A glutamate on a surface loop, its carboxylate able to accept hydrogen bonds from several directions, is the landmark of this site on an ester cyclase from Gammaproteobacteria. Around it lie a second loop and helices bearing methionines and leucines. The binder is a nanobody of 126 residues, numbered sequentially along its chain rather than by an antibody scheme. All structures and outcomes described here are computed, and none has been measured.

Target sequence: MSENSTLDTNKALVRRNFEAIWSQGNLAVADEILAPDYVGHIATLPDAVHGTEAFKQLIAMYHCSFPDTRFEIQDQIAEGNKIATRWIAYGTHRGEFMGIAPSGETMSVTGMSFHRIENGRILESWDDWDALSMLQGMTEDVFQSLSMRI

Starting nanobody: QVQLQESGGGLVQAGGSLRLSCAASERIISRLSIGWFRQGPGKEREFAAAITRSGLSTYYADSVKGRFTISRDNDKNTVYLQMNSLKPDDTAVYYCAAGLLGYPLYLLREEYFDYWGQGTQVTVSS

This is the structural model for those sequences.
Amino acid sequence: MSENSTLDTNKALVRRNFEAIWSQGNLAVADEILAPDYVGHIATLPDAVHGTEAFKQLIAMYHCSFPDTRFEIQDQIAEGNKIATRWIAYGTHRGEFMGIAPSGETMSVTGMSFHRIENGRILESWDDWDALSMLQGMTEDVFQSLSMRI
Amino acid sequence: QVQLQESGGGLVQAGGSLRLSCAASERIISRLSIGWFRQGPGKEREFAAAITRSGLSTYYADSVKGRFTISRDNDKNTVYLQMNSLKPDDTAVYYCAAGLLGYPLYLLREEYFDYWGQGTQVTVSS
């Protein structure tokens, strides 16, 4: 067996984050793979998410809204303790999300994430995605409201 | 500009009830998530209750859970906070706050609300 590089181990850790936590909603895995002082930067939130309990609440919210959530990793690049991941997420809007009533629409969005690993755990993440396409898939009422204010 | 006006405050005996109302200056309450915050004497302003723009989710601080009920009536352009089983510790100025975007209200933070009313006093006597 070839020597496993730290890069391959870190890629696997981040892949497990997407597969077990984001896709399956398995919140117990967050305690295994995130640092206790984890910080997450989520594109739609004005402030960073601090700690594993806040992260679990965020994941639970997404799964309440899109119970069939599935992430497909399209590409991963790793250097040092940093991992960049390009992904597509799929889901059906079956619960309230960001105040928007469920539309029943099946949707996909593209996104990118950047993770920083320390001591074998995810310490910090940045998650950005095509929020405009996501909102357009949910309802015309959201855009009508936004255009009246913006 | 969104302007919010609270009403329904006053003096009430412990164990009593009050209903607060929050009305918007334009007929846009149906597009707003609404939170109620309160500031007791000598205390920091704290979250009490919130309702999402769709009305499908409500959130309550532990200190008021089971006693307060938030609801919305979009036809009347108003959000209500029904406060039952009031205690002296509920004495505070109650503020209505509104968010234009549907931020995750489970975070319960003032920073997610863009517009604020002037407040209404609730005083609960023993």

The glutamate is the target's Glu96. In the starting model, the nanobody's CDR2 surrounds it, hydrogen bonding through Thr52, Ser54, Ser57 and the backbone of Leu56. CDR3 spreads across the target's Pro46, Asp47, Met61, Met98, Leu146 and Arg149, while CDR1 rests against its Met148. Each mutant is made from, and compared with, the best design so far, called the baseline.

Ser54Glu, in CDR2, ranks lower than the starting design. The serine hydrogen bonds to the target's Glu96, pairs backbone to backbone with its Gly99 and lies against its Ala101. The mutant has no reliably predicted binding position. A likely reason is that a small hydrogen-bond donor has given way to a longer side chain that cannot donate and carries the same charge as its partner.

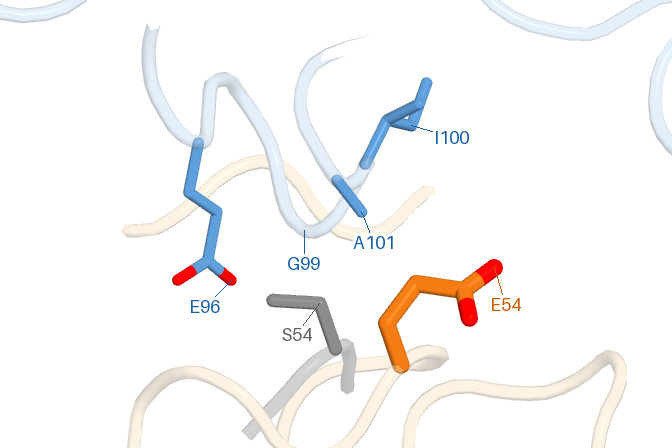
Ser54Glu beside the target's Glu96, Gly99 and Ala101, with the old side chain in gray, the new one in orange and target residues in blue. Here and below, any dashes link polar atoms that lie close in one sampled model; a bond that most other predictions lack is treated as absent in the text.

Ser57Thr in CDR2, with Leu100Ile and Leu107Tyr in CDR3, ranks higher. Threonine keeps a hydroxyl at position 57 and with it the hydrogen bond to the target's Glu96. Where Leu100 met only the target's Arg149, isoleucine also reaches Ser145 and Met148 on the same helix. Tyr107 grazes the target's Met98 and Gly99, whereas the leucine had no lasting contact, and the nanobody's Arg31 gains a salt bridge to the target's Asp141. The credit cannot be divided, and all three substitutions enter the baseline.

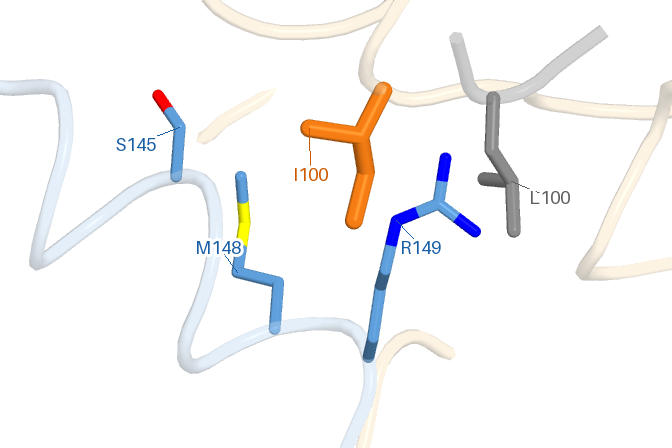
Leu100Ile with the target's Ser145, Met148 and Arg149.

With Ser54Leu, the design ranks far lower. The model no longer settles on a placement, so the serine's bonds to the target's Glu96 and Gly99 have no clear counterpart. Leucine is uncharged, which suggests that repulsion is not the whole story at this position. Both replacements tried are larger than serine, and both lack its hydroxyl.

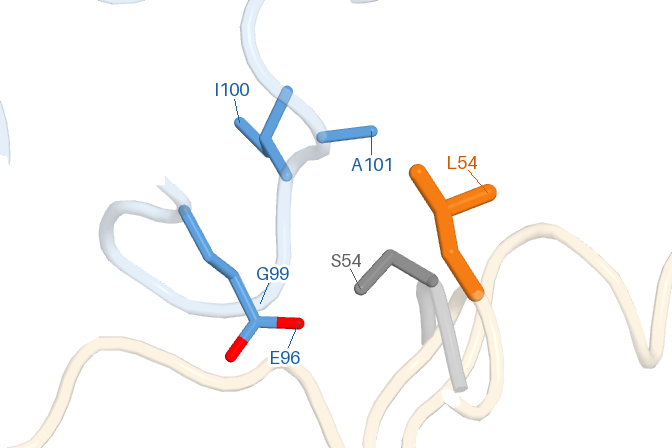
Ser54Leu laid onto the earlier design's pose, near the target's Glu96, Gly99 and Ala101.

Thr52Lys, also in CDR2, ranks far below the baseline. The threonine both touches the target's Glu96 and hydrogen bonds to it, while the lysine mutant cannot be placed with confidence. A positive charge might seem a natural partner for glutamate, but lysine is probably too long for a spot where a short side chain already reaches the carboxylate.

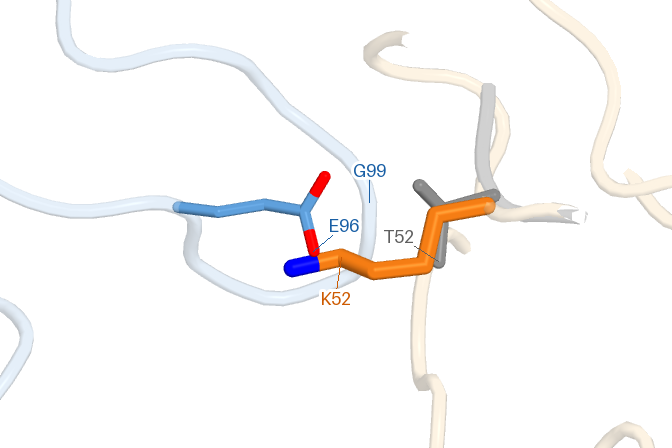
Thr52Lys superimposed on the earlier design's pose, with the target's Glu96 and Gly99.

Leu32Thr in CDR1, paired with Thr52His, ranks much lower. In the baseline, Leu32 only brushes the target's Met148, and Thr52 bonds to its Glu96. No dependable complex is predicted after the change. Histidine can donate a hydrogen bond, but its ring may fit as poorly as lysine, although the substitution at position 32 could also contribute.

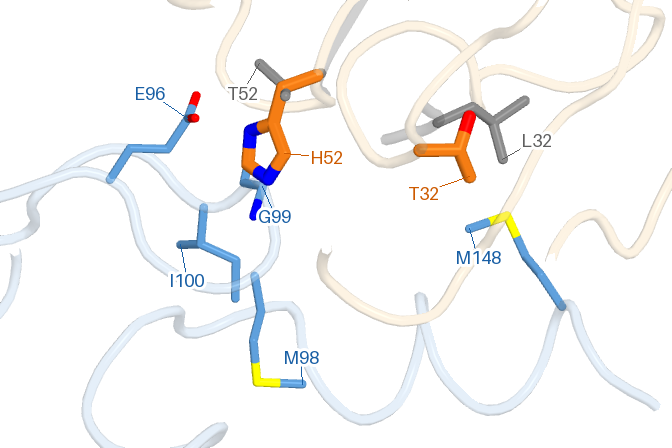
Thr52His and Leu32Thr laid onto the earlier design's pose, with the target's Glu96, Gly99 and Met148.

Ile28Trp, in CDR1, places the design far lower in the ranking. Isoleucine lies against the target's Met148, and with tryptophan the docking becomes uncertain. Aromatic rings often sit well beside methionine, so the difficulty is more plausibly size: the indole may crowd the target's helix or disturb CDR1 itself.

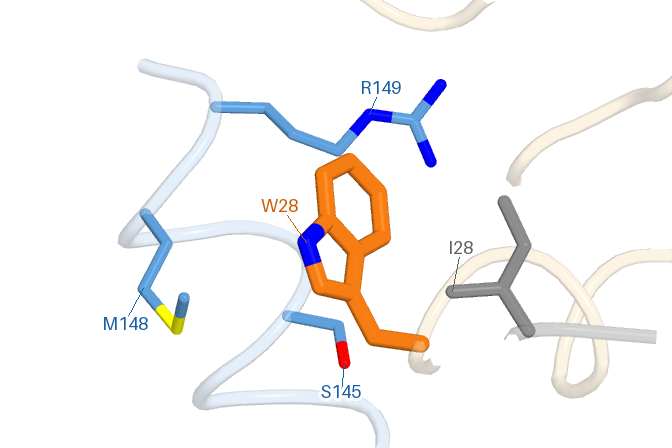
Ile28Trp near the target's Ser145, Met148 and Arg149.

Thr57Val ranks far lower. Thr57 hydrogen bonds to the target's Glu96, and the valine mutant has no well-defined position on the target. The comparison is unusually clean, since valine has nearly the shape of threonine, with a methyl in place of the hydroxyl. Serine and threonine both make the bond, so the hydroxyl appears to be what this position needs.

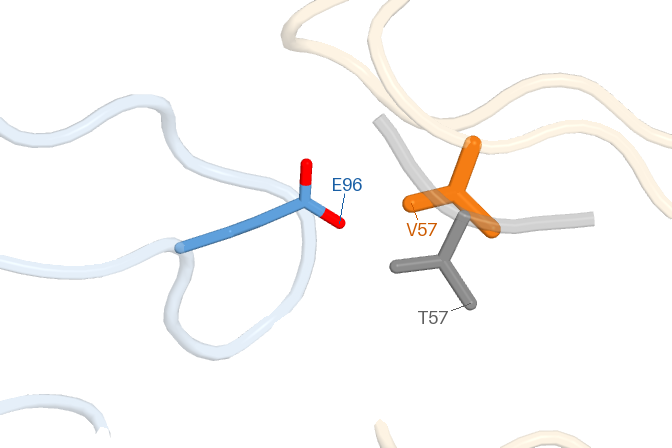
Thr57Val next to the target's Glu96.

The combination of Leu56Gly in CDR2 with Ile100Leu and Glu111Lys in CDR3 ranks much lower. In the baseline, Leu56 covers the target's Glu96 and Ala101, the nanobody's Ile100 lies along the helix bearing Ser145, Met148 and Arg149, and Glu111 has no persistent partner. The mutant's placement is unresolved. Glycine removes a nonpolar cover and may loosen CDR2, but the altered branching at 100 and the reversed charge at 111 cannot be excluded as causes.

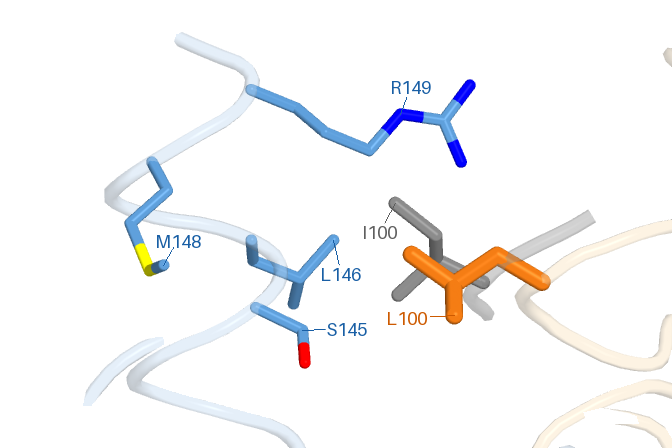
Ile100Leu with the target's Ser145, Leu146, Met148 and Arg149.

Arg53Lys and Leu56Thr in CDR2, together with Arg109Tyr in CDR3, rank far lower. Arg53 touches the target's Gly99, forms a salt bridge with its Asp141 and hydrogen bonds to its Ser145. Leu56 rests on the target's Glu96 and Ala101, and Arg109 pairs with its Asp47. The model finds no convincing arrangement for the mutant. Lysine keeps the charge without arginine's broad hydrogen-bonding group, threonine offers less nonpolar surface than leucine, and tyrosine cannot form a salt bridge. Any of these could matter.

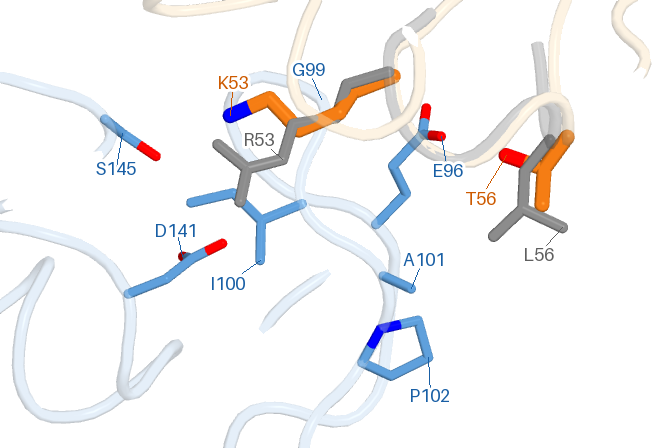
Arg53Lys and Leu56Thr overlaid on the earlier design's pose, with the target's Glu96, Ala101, Asp141 and Ser145.

A mutant carrying Leu32Thr, with Leu101Met and Tyr115Phe in CDR3, ranks lower. Leu32 makes only its faint contact with the target's Met148, Leu101 nestles against the target's Met98 and Leu135, and Tyr115 hydrogen bonds to the target's backbone at Met148 and Arg149. The mutant is not docked with any certainty. Phenylalanine lacks the tyrosine's hydroxyl, and methionine is more flexible than leucine, so even these conservative changes may have a cost, though none is tested alone.

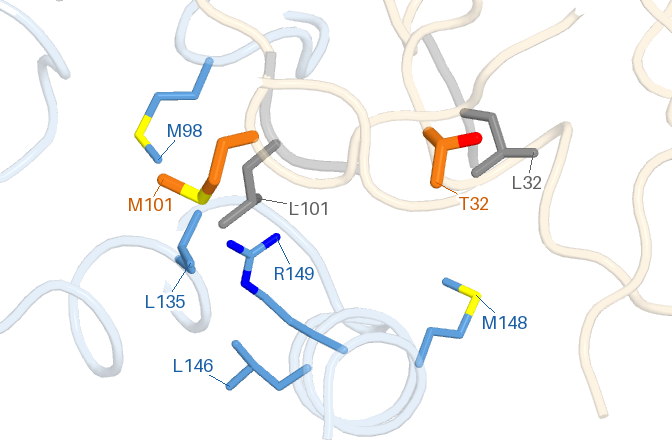
Leu101Met and Leu32Thr among the target's Met98, Leu135 and Met148.

Gly102Leu, Asp114Trp and Tyr115Arg, all in CDR3, together rank far lower. The nanobody's Gly102 shares a backbone hydrogen bond with the target's Met98, Asp114 forms a salt bridge with its Arg149, and Tyr115 bonds to the backbone there. No trustworthy pose emerges for the mutant. Removing an acid and adding an arginine beside the target's Arg149 may turn attraction into repulsion, so the result says little about leucine at 102 in its own right.

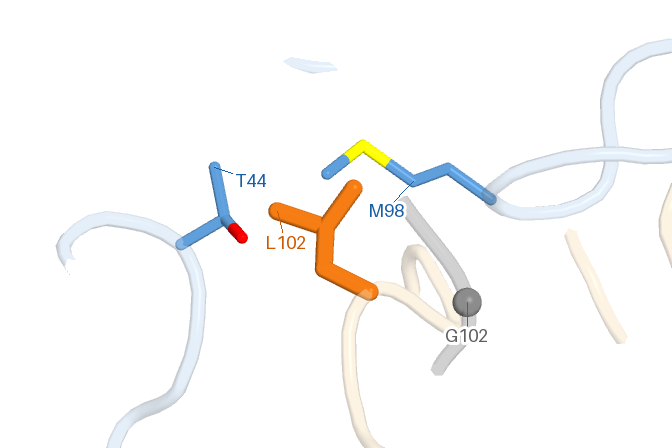
Gly102Leu near the target's Thr44 and Met98.

For Pro104Thr, in CDR3, the ranking is much lower. Proline sits against the target's Met61, whereas the threonine mutant has no clear binding mode. The proline ring both supplies a nonpolar surface and restricts the backbone, and threonine probably gives up some of each.

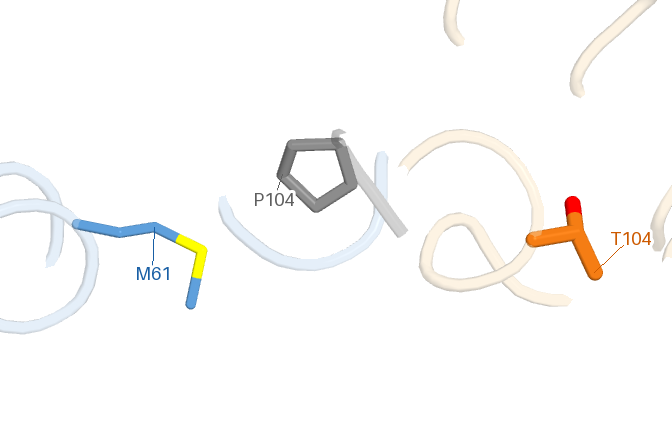
Pro104Thr laid onto the earlier design's pose, beside the target's Met61.

Gly102Phe ranks higher. The backbone hydrogen bond to the target's Met98 persists, so glycine is not required for it. Elsewhere, the nanobody's Thr52 gains contact with the target's Gly99, its Ile100 with Leu146, and its Tyr112 with Asp47. Its Arg31 leaves the target's Met148, and its Arg53 loses the bond to Ser145. The ring shows no new contact of its own in this comparison, and may instead help by restraining CDR3 and adjusting how it sits. Phe102 is carried forward.

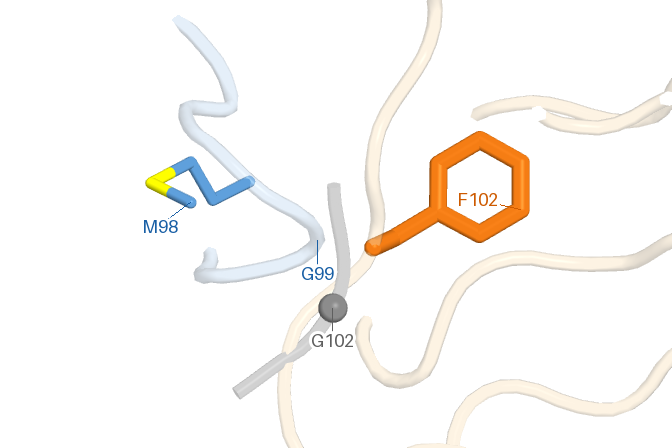
Gly102Phe with the target's Met98 and Gly99.

Ile28Thr in CDR1, with Gly99Ala in the nanobody's CDR3, also ranks higher. In this baseline Ile28 no longer holds a steady contact with the target, and neither position has one before or after the change. The nanobody's Tyr103 gains contact with the target's Leu45, while its Arg109 loses the salt bridge to Asp47. These shifts do not clearly explain the gain, though alanine might stiffen the base of CDR3. Both substitutions join the baseline.

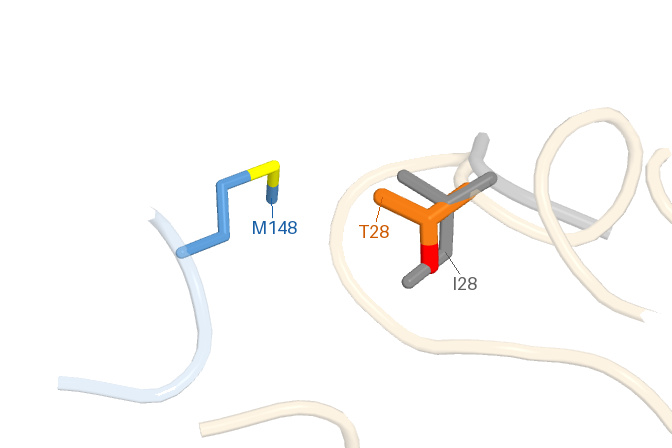
Ile28Thr and the target's Met148.

Ile100Leu, Phe102Gly and Tyr107Leu, which restore three starting residues, rank far lower. Leu100 keeps the isoleucine's contacts with the target's Ser145 and Arg149 and adds Met148. Gly102 makes backbone bonds to the target's Met98 and Gly99, but the packing against Met98 that Phe102 shows in this baseline is gone. Position 107 stays clear of the target. The nanobody's Val2 and Arg31 pick up the target's Met148, and Arg31 also its Gln144, while Leu105 loses the target's Gln57 and Leu58, and Tyr112 loses its Asp47. The new contacts evidently do not make up for the weaker seating of CDR3. Removal of Phe102 is a plausible contributor, given its benefit alone.

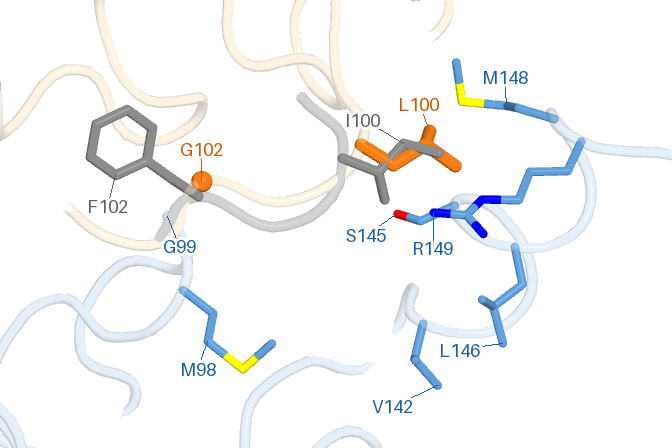
Ile100Leu and Phe102Gly with the target's Met98, Gly99, Ser145, Met148 and Arg149.

Tyr106Ile, in CDR3, ranks below the baseline. The tyrosine lies against the target's Leu45, whereas isoleucine makes no lasting contact. Being nonpolar is apparently not enough here, and the shorter, branched side chain probably cannot reach a loop that the flat ring can.

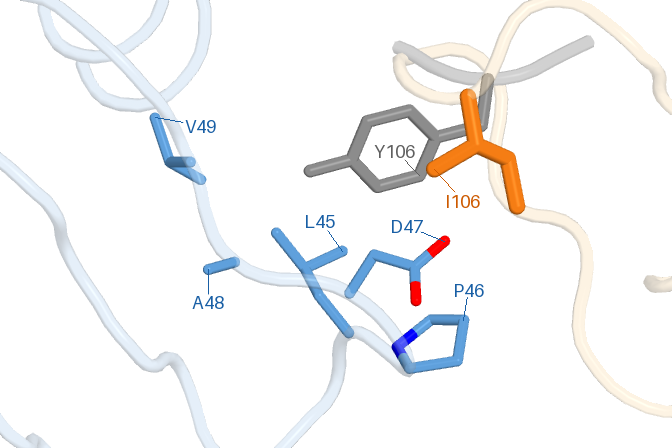
Tyr106Ile beside the target's Leu45, Pro46 and Asp47.

Leu108Asp, in CDR3, ranks higher and becomes the baseline. Neither residue has a steady contact with the target, and the only change noted elsewhere is that the nanobody's Tyr112 stops packing against the target's Asp47. The contacts do not account for the result. Aspartate may simply suit a position facing solvent better than leucine does.

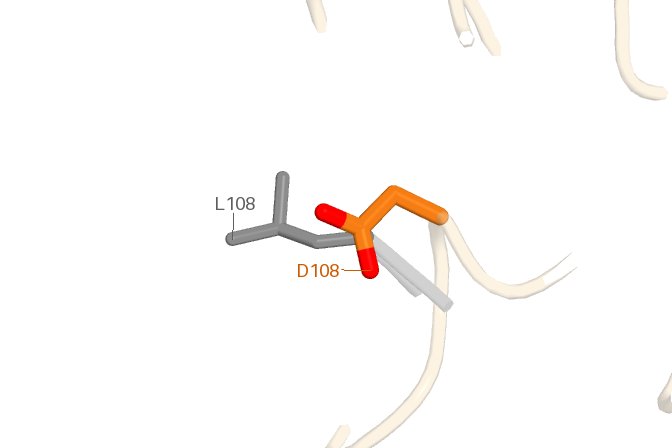
Leu108Asp, with no target residue close enough to be drawn.

This mutant is the best overall, ranking far higher than the start with a confidently predicted interface. It carries Ile28Thr, Ser57Thr, Gly99Ala, Leu100Ile, Gly102Phe, Leu107Tyr and Leu108Asp. In its final model, the nanobody's Arg109 again forms a salt bridge with the target's Asp47, and its Tyr112 hydrogen bonds to the same residue.

Final nanobody: QVQLQESGGGLVQAGGSLRLSCAASERTISRLSIGWFRQGPGKEREFAAAITRSGLTTYYADSVKGRFTISRDNDKNTVYLQMNSLKPDDTAVYYCAAAILFYPLYYDREEYFDYWGQGTQVTVSS

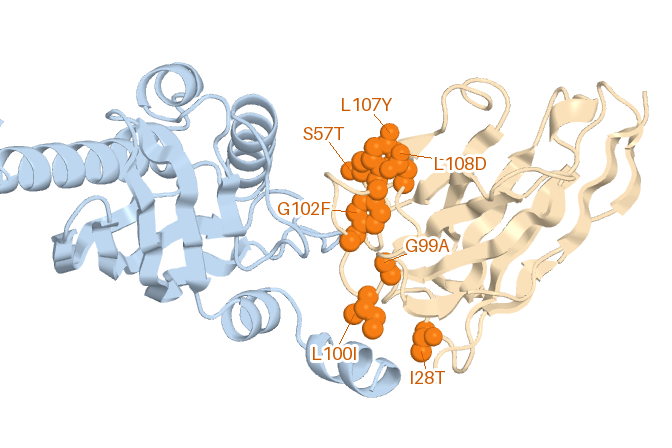
The whole final complex, with the target in pale blue, the nanobody in pale orange and the side chains that differ from the start as orange spheres.

The predictions favor, above all, small hydroxyl-bearing side chains at nanobody positions 52, 54 and 57, gathered around the target's Glu96 with Leu56 alongside. Backbone hydrogen bonds from position 54 to the target's Gly99, and from position 102 to its Met98, hold the same loop.

In CDR3 they favor a nonpolar and aromatic surface. The nanobody's Ile100 lies on the helix around the target's Leu146, Leu101 on its Met98 and Leu135, Pro104 on its Met61 and Leu105 on its Gln57 and Leu58, while Tyr103, Tyr106 and Tyr112 cover the loop around its Pro46. Single substitutions support phenylalanine at 102, proline at 104 and tyrosine at 106. Complementary charges complete the modelled interface, with the nanobody's Arg31 and Arg53 facing the target's Asp141, Arg109 facing its Asp47 and Asp114 facing its Arg149, although none is tested alone.

The predictions disfavor bulky, charged or hydroxyl-free replacements for the serine and threonines around the target's Glu96, tryptophan at nanobody position 28, and loss of the rings at 104 and 106. Positions away from the contact surface still deserve attention, since aspartate at 108 is favored over leucine without any steady contact with the target.